Nanobody variants against a helix-turn-helix transcriptional regulator from Limosilactobacillus fermentum

Target sequence: MKTKMTLSAARVNSGYTIKEASSLIGVHWQTLSSWERDSSRLTVKEADALSKLYHVNMDELFFGPKNEFIRKIREQPA

Starting nanobody (VHH) sequence: QLQLVESGGGLVQAGGSLRLSCTASGSIFAQGWFRQGPGKEREFVASINLILDSTYYVDSVKGRFTISRDNAKNTLYLQMNSLKSEDTAVYYCAAVADSSKSPHIHWGKGTRVTVSS

Here is the predicted structure of the unmutated complex.
């Protein structure tokens, strides 16, 4: 299976705090935090903006509930 | 590589207005204003995201400050009305380059705004 990256991991790897990233996307930091918990509701433009800000292709990002990502990782065979 | 040149700062009486400008030397997808008051940490003021066509303001300036852009001149503006002594700070333009190189915020040198009471 391909390994994908959550939004929070991509942000941290890019060196952005939540406040810096949210400011540059143009949303409140709590909004970006909610997107990091569950990114399934992002529009295409929002996903594009985040992928560009974090310098990560959209194909490398996981979009969905973060808890679902963690559950899927724990279910994968070693 | 990306350069940001701010202008428009100065001394103004409380209740007055100033307009700040910031011209970028390259392609960007987000641009904004941060400020640092005496003895304080740098804080966000307002931003524009060019992908989302969105604007965002810190609560303390909503209704008083207006951010806008002239895309042809690659220039960001901050119209500051109803200025208060608390708005005294060095204002920094910030931008994110539309580039494949690095996800870094680029900073201008800053322009000083002093609001006298």

The starting binder covered helical target residues S23 to I25, K45, E46, A49, K52 and L53, with loop residues including Y16, G26 to H28 and H55. Numbering is sequential along each chain and follows no antibody scheme. All structures and effects on binding were computed, not measured. Each step altered the best binder so far, the parent, which was retained unless a replacement is stated.

Step 1. F29->V shortened a binder side chain that lay against target K52 and L53. Introduced into this binder, it was predicted to be a large improvement, and the variant became the parent. V29 kept only target K52, while binder I51 reached target D48 and the backbone hydrogen bonding to target H55 moved from binder S100 to A97 and S99. The smaller residue may have let neighboring loops settle more favorably.

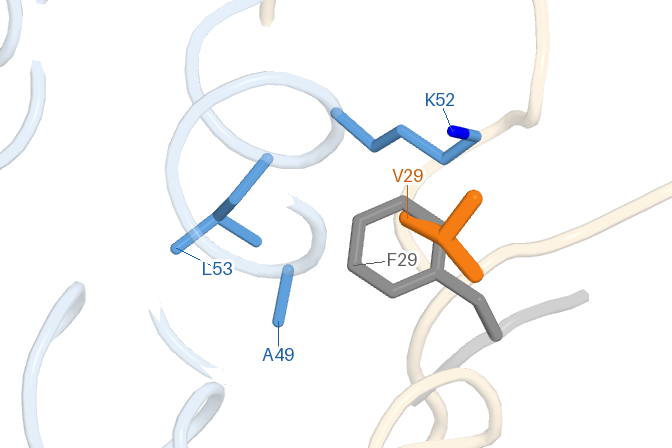
F29->V is shown with the old side chain in gray, the new one in orange, and target A49, K52 and L53 in blue. Each close-up shows one of several predicted models, with close polar atoms joined by dashes; some don't hold up in repeat predictions, and the text doesn't count them.

Step 2. S47->Q/I105->W replaced a serine hydrogen-bonded to the target S23 backbone and an isoleucine touching target Y16, E20 and L24. Predicted binding decreased sharply. The variant could not be placed reliably; either larger side chain may have crowded the interface.

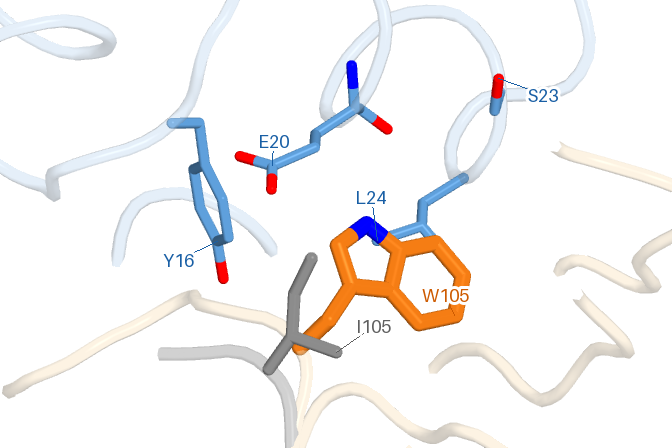
I105->W is overlaid on the parent's pose beside target Y16, E20, S23 and L24.

Step 3. In Q31->M/A97->G/H104->G, the glutamine had no stable contact, the alanine backbone hydrogen-bonded to target H55, and the histidine grazed target Y16. The computed effect on binding was favorable, and all three changes were carried forward. M31 brushed target L24, G97 kept the bond, and G104 lightly touched target S14, Y16 and H55. Binder V96 gained target Y16, perhaps because the glycines let its loop adjust, but no single change could be credited.

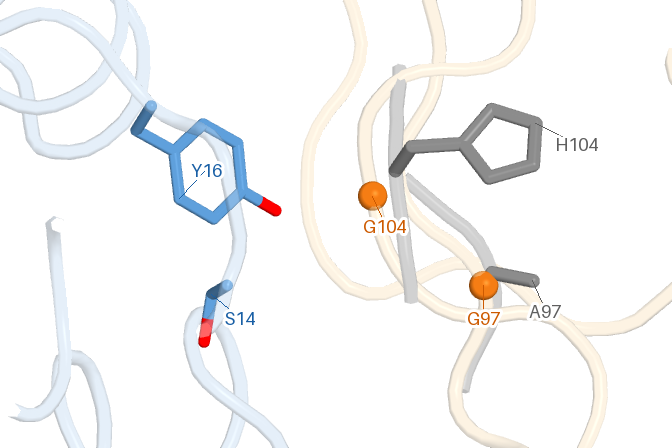
H104->G and A97->G are shown with target S14 and Y16.

Step 4. M31->Q/S54->W changed residues that only grazed target L24 and I25, respectively. In this binder the pair was a predicted improvement, giving a new parent. Q31 again had no stable contact and binder L52 lost target I25, but W54 lay against target V27, W35 and E46. The broad indole plausibly covered surface that serine could not reach, although it was not tested alone.

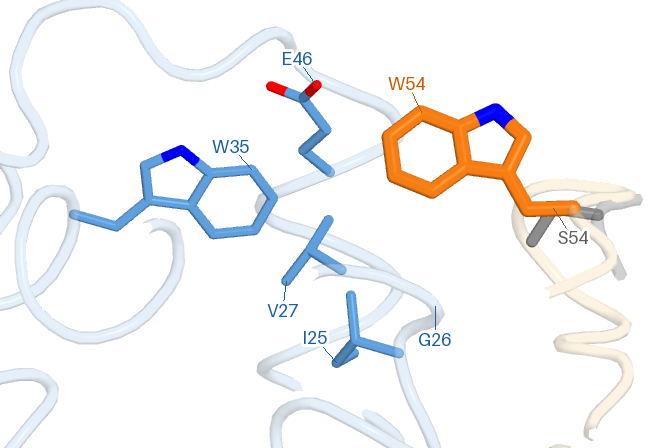
S54->W is shown with target I25, G26, V27, W35 and E46.

Step 5. L52->F/Y56->R/S99->T replaced a leucine against target K45, E46 and A49, a tyrosine along target G26 to H28, and a serine grazing target H55. Modelled binding fell steeply. No dependable pose emerged, so contacts could not identify the cause.

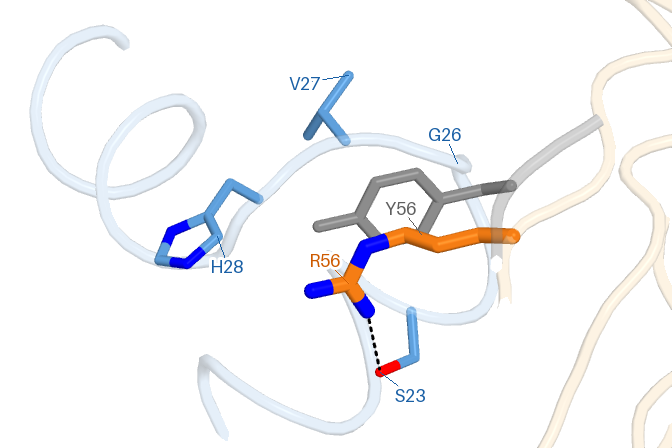
Y56->R is shown with target S23, G26, V27 and H28.

Step 6. In N49->M/Y56->L/S100->H, the asparagine and tyrosine had hydrogen-bonded to the target backbone at L24 and H28, respectively, and the serine had touched target H55. The predicted effect on binding was detrimental. M49 met target I25 and A49, L56 kept target G26 and V27, and H100 stayed on target H55. Neither methionine nor leucine could supply the lost hydrogen bonds, a likely cost.

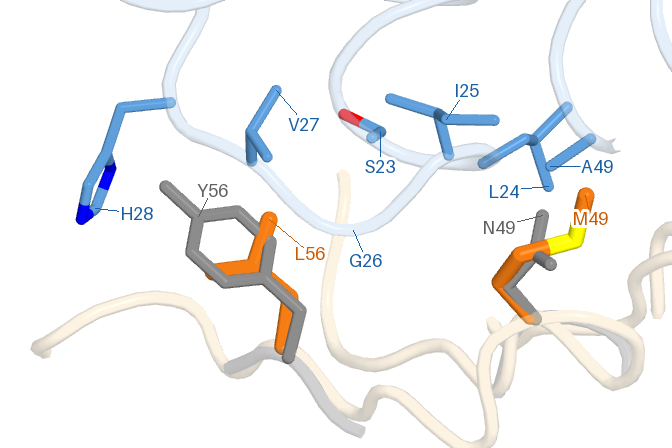
Y56->L and N49->M are shown with target S23 to H28 and A49.

Step 7. Y56->F/S99->G/S100->T altered the tyrosine bonded to the target H28 backbone and two serines beside target H55. Together they were predicted to be about neutral for binding and were not kept. F56 lost the bond but covered target S23 and G26 to H28. The G99 backbone bonded to target H55, which T100 only brushed. The ring at binder position 56 may have mattered more than its hydroxyl, or the new bond may have compensated.

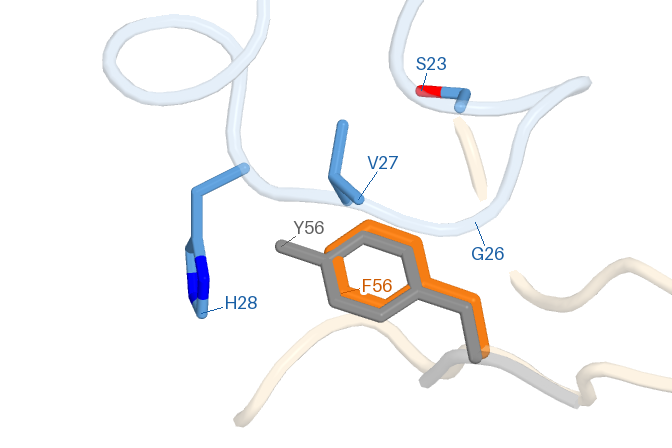
Y56->F is shown with target S23, G26, V27 and H28.

Step 8. V29->F/W54->R replaced the valine on target K52 and the tryptophan on target V27, W35 and E46. The prediction was a large decrease in binding. F29 still touched target K52, and R54 met target G26 and formed a salt bridge with target E46. That charge pair apparently could not offset the lost indole, the restored bulk at binder position 29, or both.

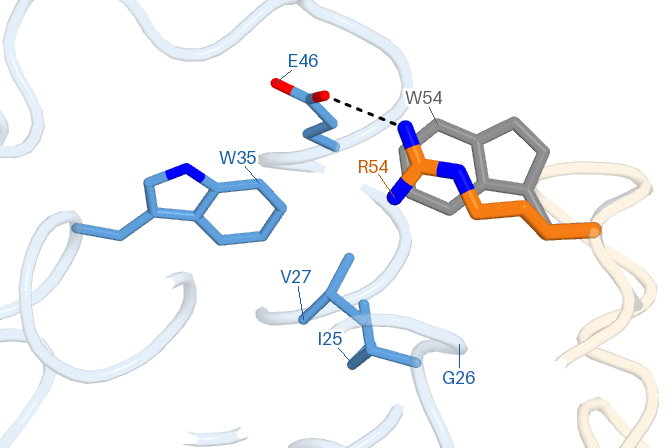
W54->R is shown with target I25, G26, V27, W35 and E46.

Step 9. N49->M/W54->M removed the amide bonded to the target L24 backbone and the indole against target V27, W35 and E46. The modelled effect on binding was strongly detrimental. M49 touched target I25 and A49 without the bond, and M54 only grazed target G26. Flexible methionines seemed to supply neither the polar anchor nor the flat surface.

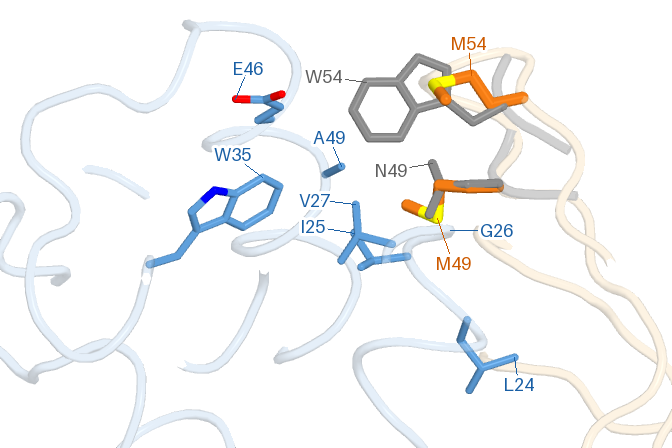
N49->M and W54->M are shown with target L24 to V27, W35, E46 and A49.

Step 10. Y56->P/V96->I changed the tyrosine along target G26 to H28 and the valine against target Y16 and L53. In this parent the pair was a major setback for predicted binding. No reliable pose was obtained. Proline may have distorted the binder backbone, though the larger isoleucine could also have contributed.

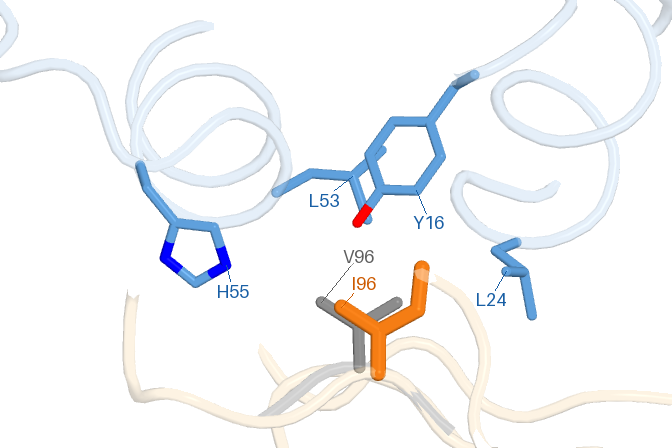
V96->I is shown with target Y16, L24, L53 and H55.

Step 11. D98->Y/S102->Q replaced two residues in marginal contact with target H55. Computed binding was essentially unchanged, and the parent stayed. Y98 reached target K52 and made a backbone hydrogen bond to target H55, while Q102 had no lasting contact. The added contacts brought no evident net benefit.

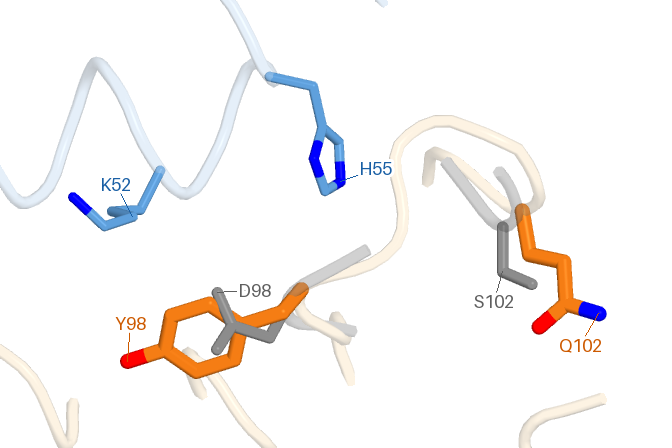
D98->Y and S102->Q are shown with target K52 and H55.

Step 12. I51->W/L52->Q changed an isoleucine on target D48, A49 and K52 and a leucine on target K45, E46 and A49. The expected effect on binding was severely detrimental. The pose was uncertain, but this helical face may suit medium aliphatic residues better than a bulky ring or a polar amide.

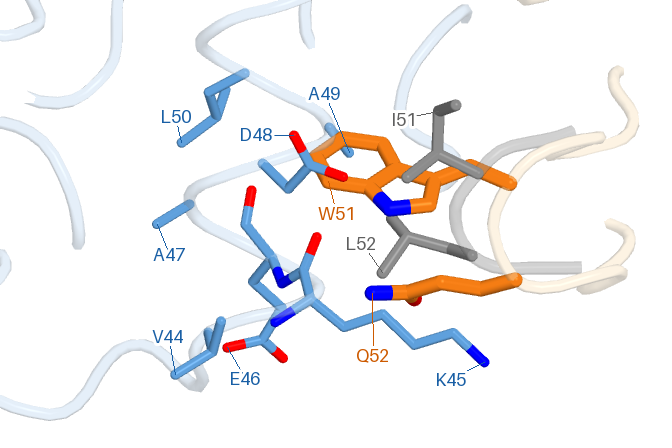
I51->W and L52->Q are overlaid on the parent's pose beside target V44 to L50.

Step 13. I51->T/W54->Y/V96->W altered residues resting, respectively, on target D48, A49 and K52; V27, W35 and E46; and Y16 and L53. The combination was a large predicted setback for binding. T51 kept only target A49, Y54 touched target G26 and V27 and hydrogen-bonded to target E46, and W96 merely grazed target Y16. Bonds to target H28 and H55 also disappeared, suggesting a broadly loosened interface.

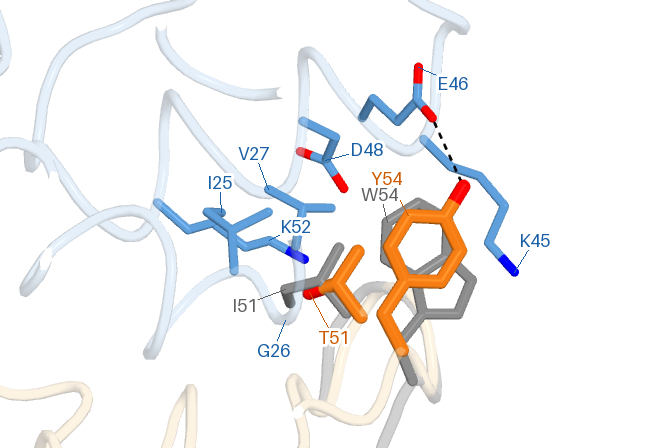
W54->Y and I51->T are shown with target I25 to V27, K45, E46, D48 and K52.

Step 14. N49->S/D98->G shortened the asparagine bonded to the target L24 backbone and the aspartate grazing target H55. Predicted binding dropped greatly. No trustworthy pose resulted; serine may have been too short for the bond, or glycine may have loosened its loop.

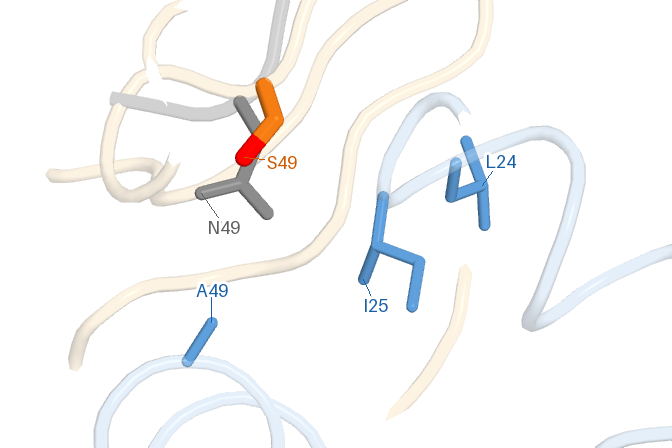
N49->S is shown with target L24, I25 and A49.

Step 15. L52->F/D98->G replaced the leucine on target K45, E46 and A49 and the aspartate near target H55. The computed effect on binding was strongly unfavorable, and the binder's placement was unresolved. Each change had appeared in another poorly ranked variant, so neither could be singled out.

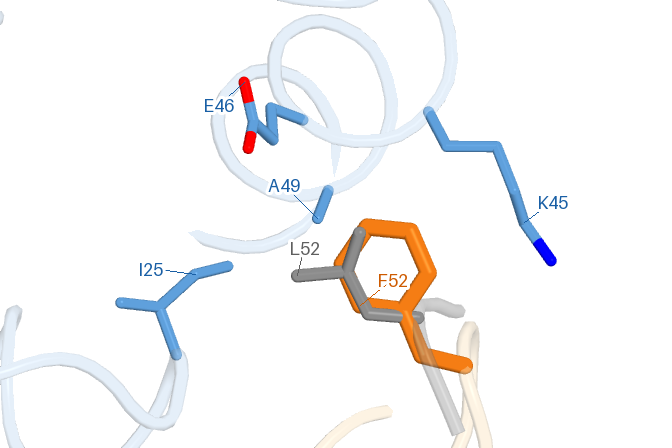
L52->F is shown with target I25, K45, E46 and A49.

Step 16. S47->L replaced the serine hydrogen-bonded to the target S23 backbone. On its own, it was a major setback for modelled binding. No reliable pose was found. Leucine's side chain cannot form that bond and was probably too large for the space.

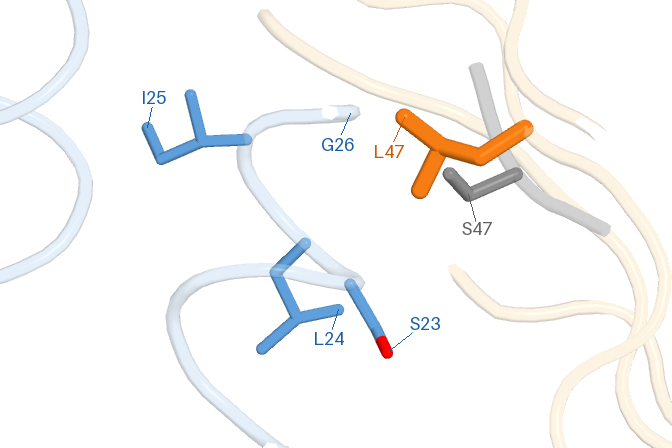
S47->L is shown with target S23, L24, I25 and G26.

Step 17. A30->F/L52->D changed the alanine on target L24 and the leucine on target K45, E46 and A49. A steep decrease in binding was predicted, with no well-defined pose. Crowding at target L24 and repulsion between the aspartate and target E46 were both plausible causes.

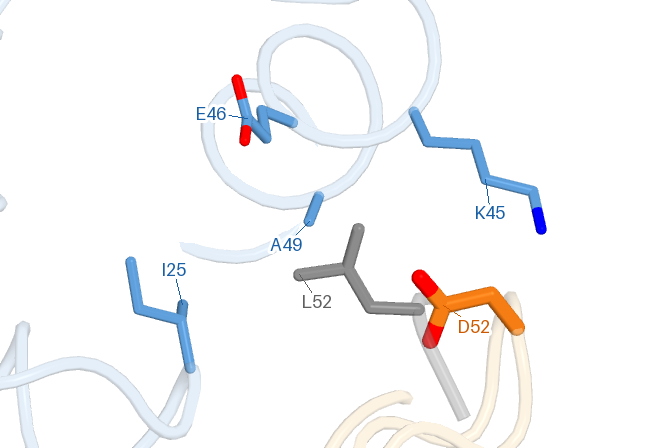
L52->D is shown with target I25, K45, E46 and A49.

Step 18. S47->N exchanged the hydroxyl bonded to the target S23 backbone for an amide. The predicted effect on binding was strongly detrimental. N47 touched target S23 and L24 and bonded to the backbone of both, while binder V96 traded target Y16 for L24. These contacts did not explain the loss, though every replacement tried here was larger than serine, suggesting limited room.

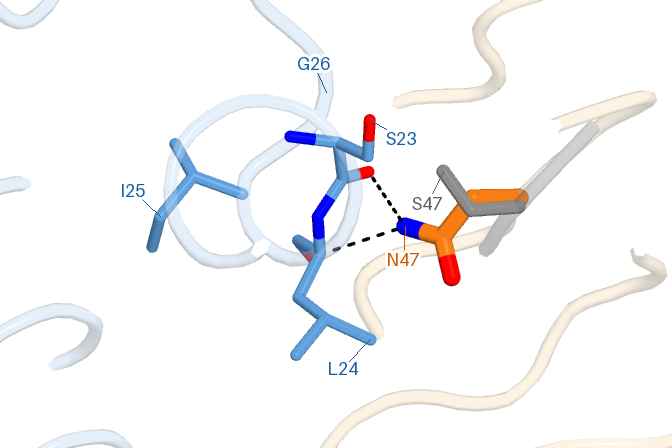
S47->N is shown with target S23, L24, I25 and G26.

Step 19. W54->M/Y56->T removed the rings covering target G26 to H28, W35 and E46. Introduced together, they were a large setback for computed binding. M54 met only target G26, and T56 skimmed target S23, G26 and V27 without the bond to H28. Lost aromatic packing was the likely reason.

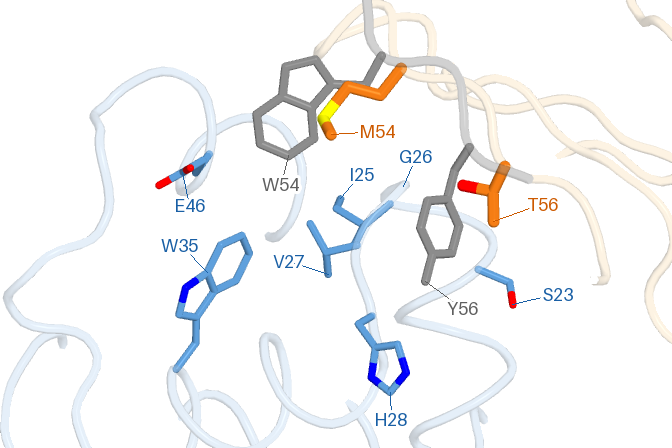
W54->M and Y56->T are shown with target S23, I25 to H28, W35 and E46.

The best design was the variant from step 4, which carried F29->V/S54->W/A97->G/H104->G. It was predicted to bind far better than the start, with a confidently modelled interface.

Final sequence: QLQLVESGGGLVQAGGSLRLSCTASGSIVAQGWFRQGPGKEREFVASINLILDWTYYVDSVKGRFTISRDNAKNTLYLQMNSLKSEDTAVYYCAAVGDSSKSPGIHWGKGTRVTVSS

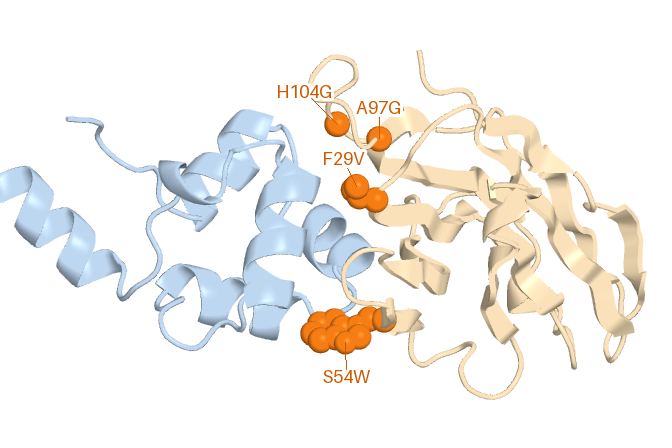
The final complex is shown with the target in pale blue, the binder in pale orange, and side chains that differ from the start as orange spheres.

Against this target, the predictions favored small polar binder residues, S47 and N49, bonded to the backbone of target S23 and L24. They favored aliphatic I51 and L52 on the helix around target A49, tryptophan at binder position 54 against target V27, W35 and E46, and tyrosine, or possibly phenylalanine, at binder position 56 along target G26 to H28. Valine was preferred to phenylalanine at binder position 29, beside target K52. Binder A30, F44, V96 and I105 supplied further nonpolar packing, and the G97 backbone bonded to target H55, near which binder positions 98 to 100 and 102 tolerated some variation.

The predictions argued most directly against enlarging binder S47. On evidence from combined changes only, they also disfavored replacing binder N49 or W54, removing the ring at position 56, placing aromatic or polar residues at 51 and 52, and adding bulk at 30 or 96. An extra hydrogen bond or salt bridge did not by itself ensure better predicted binding.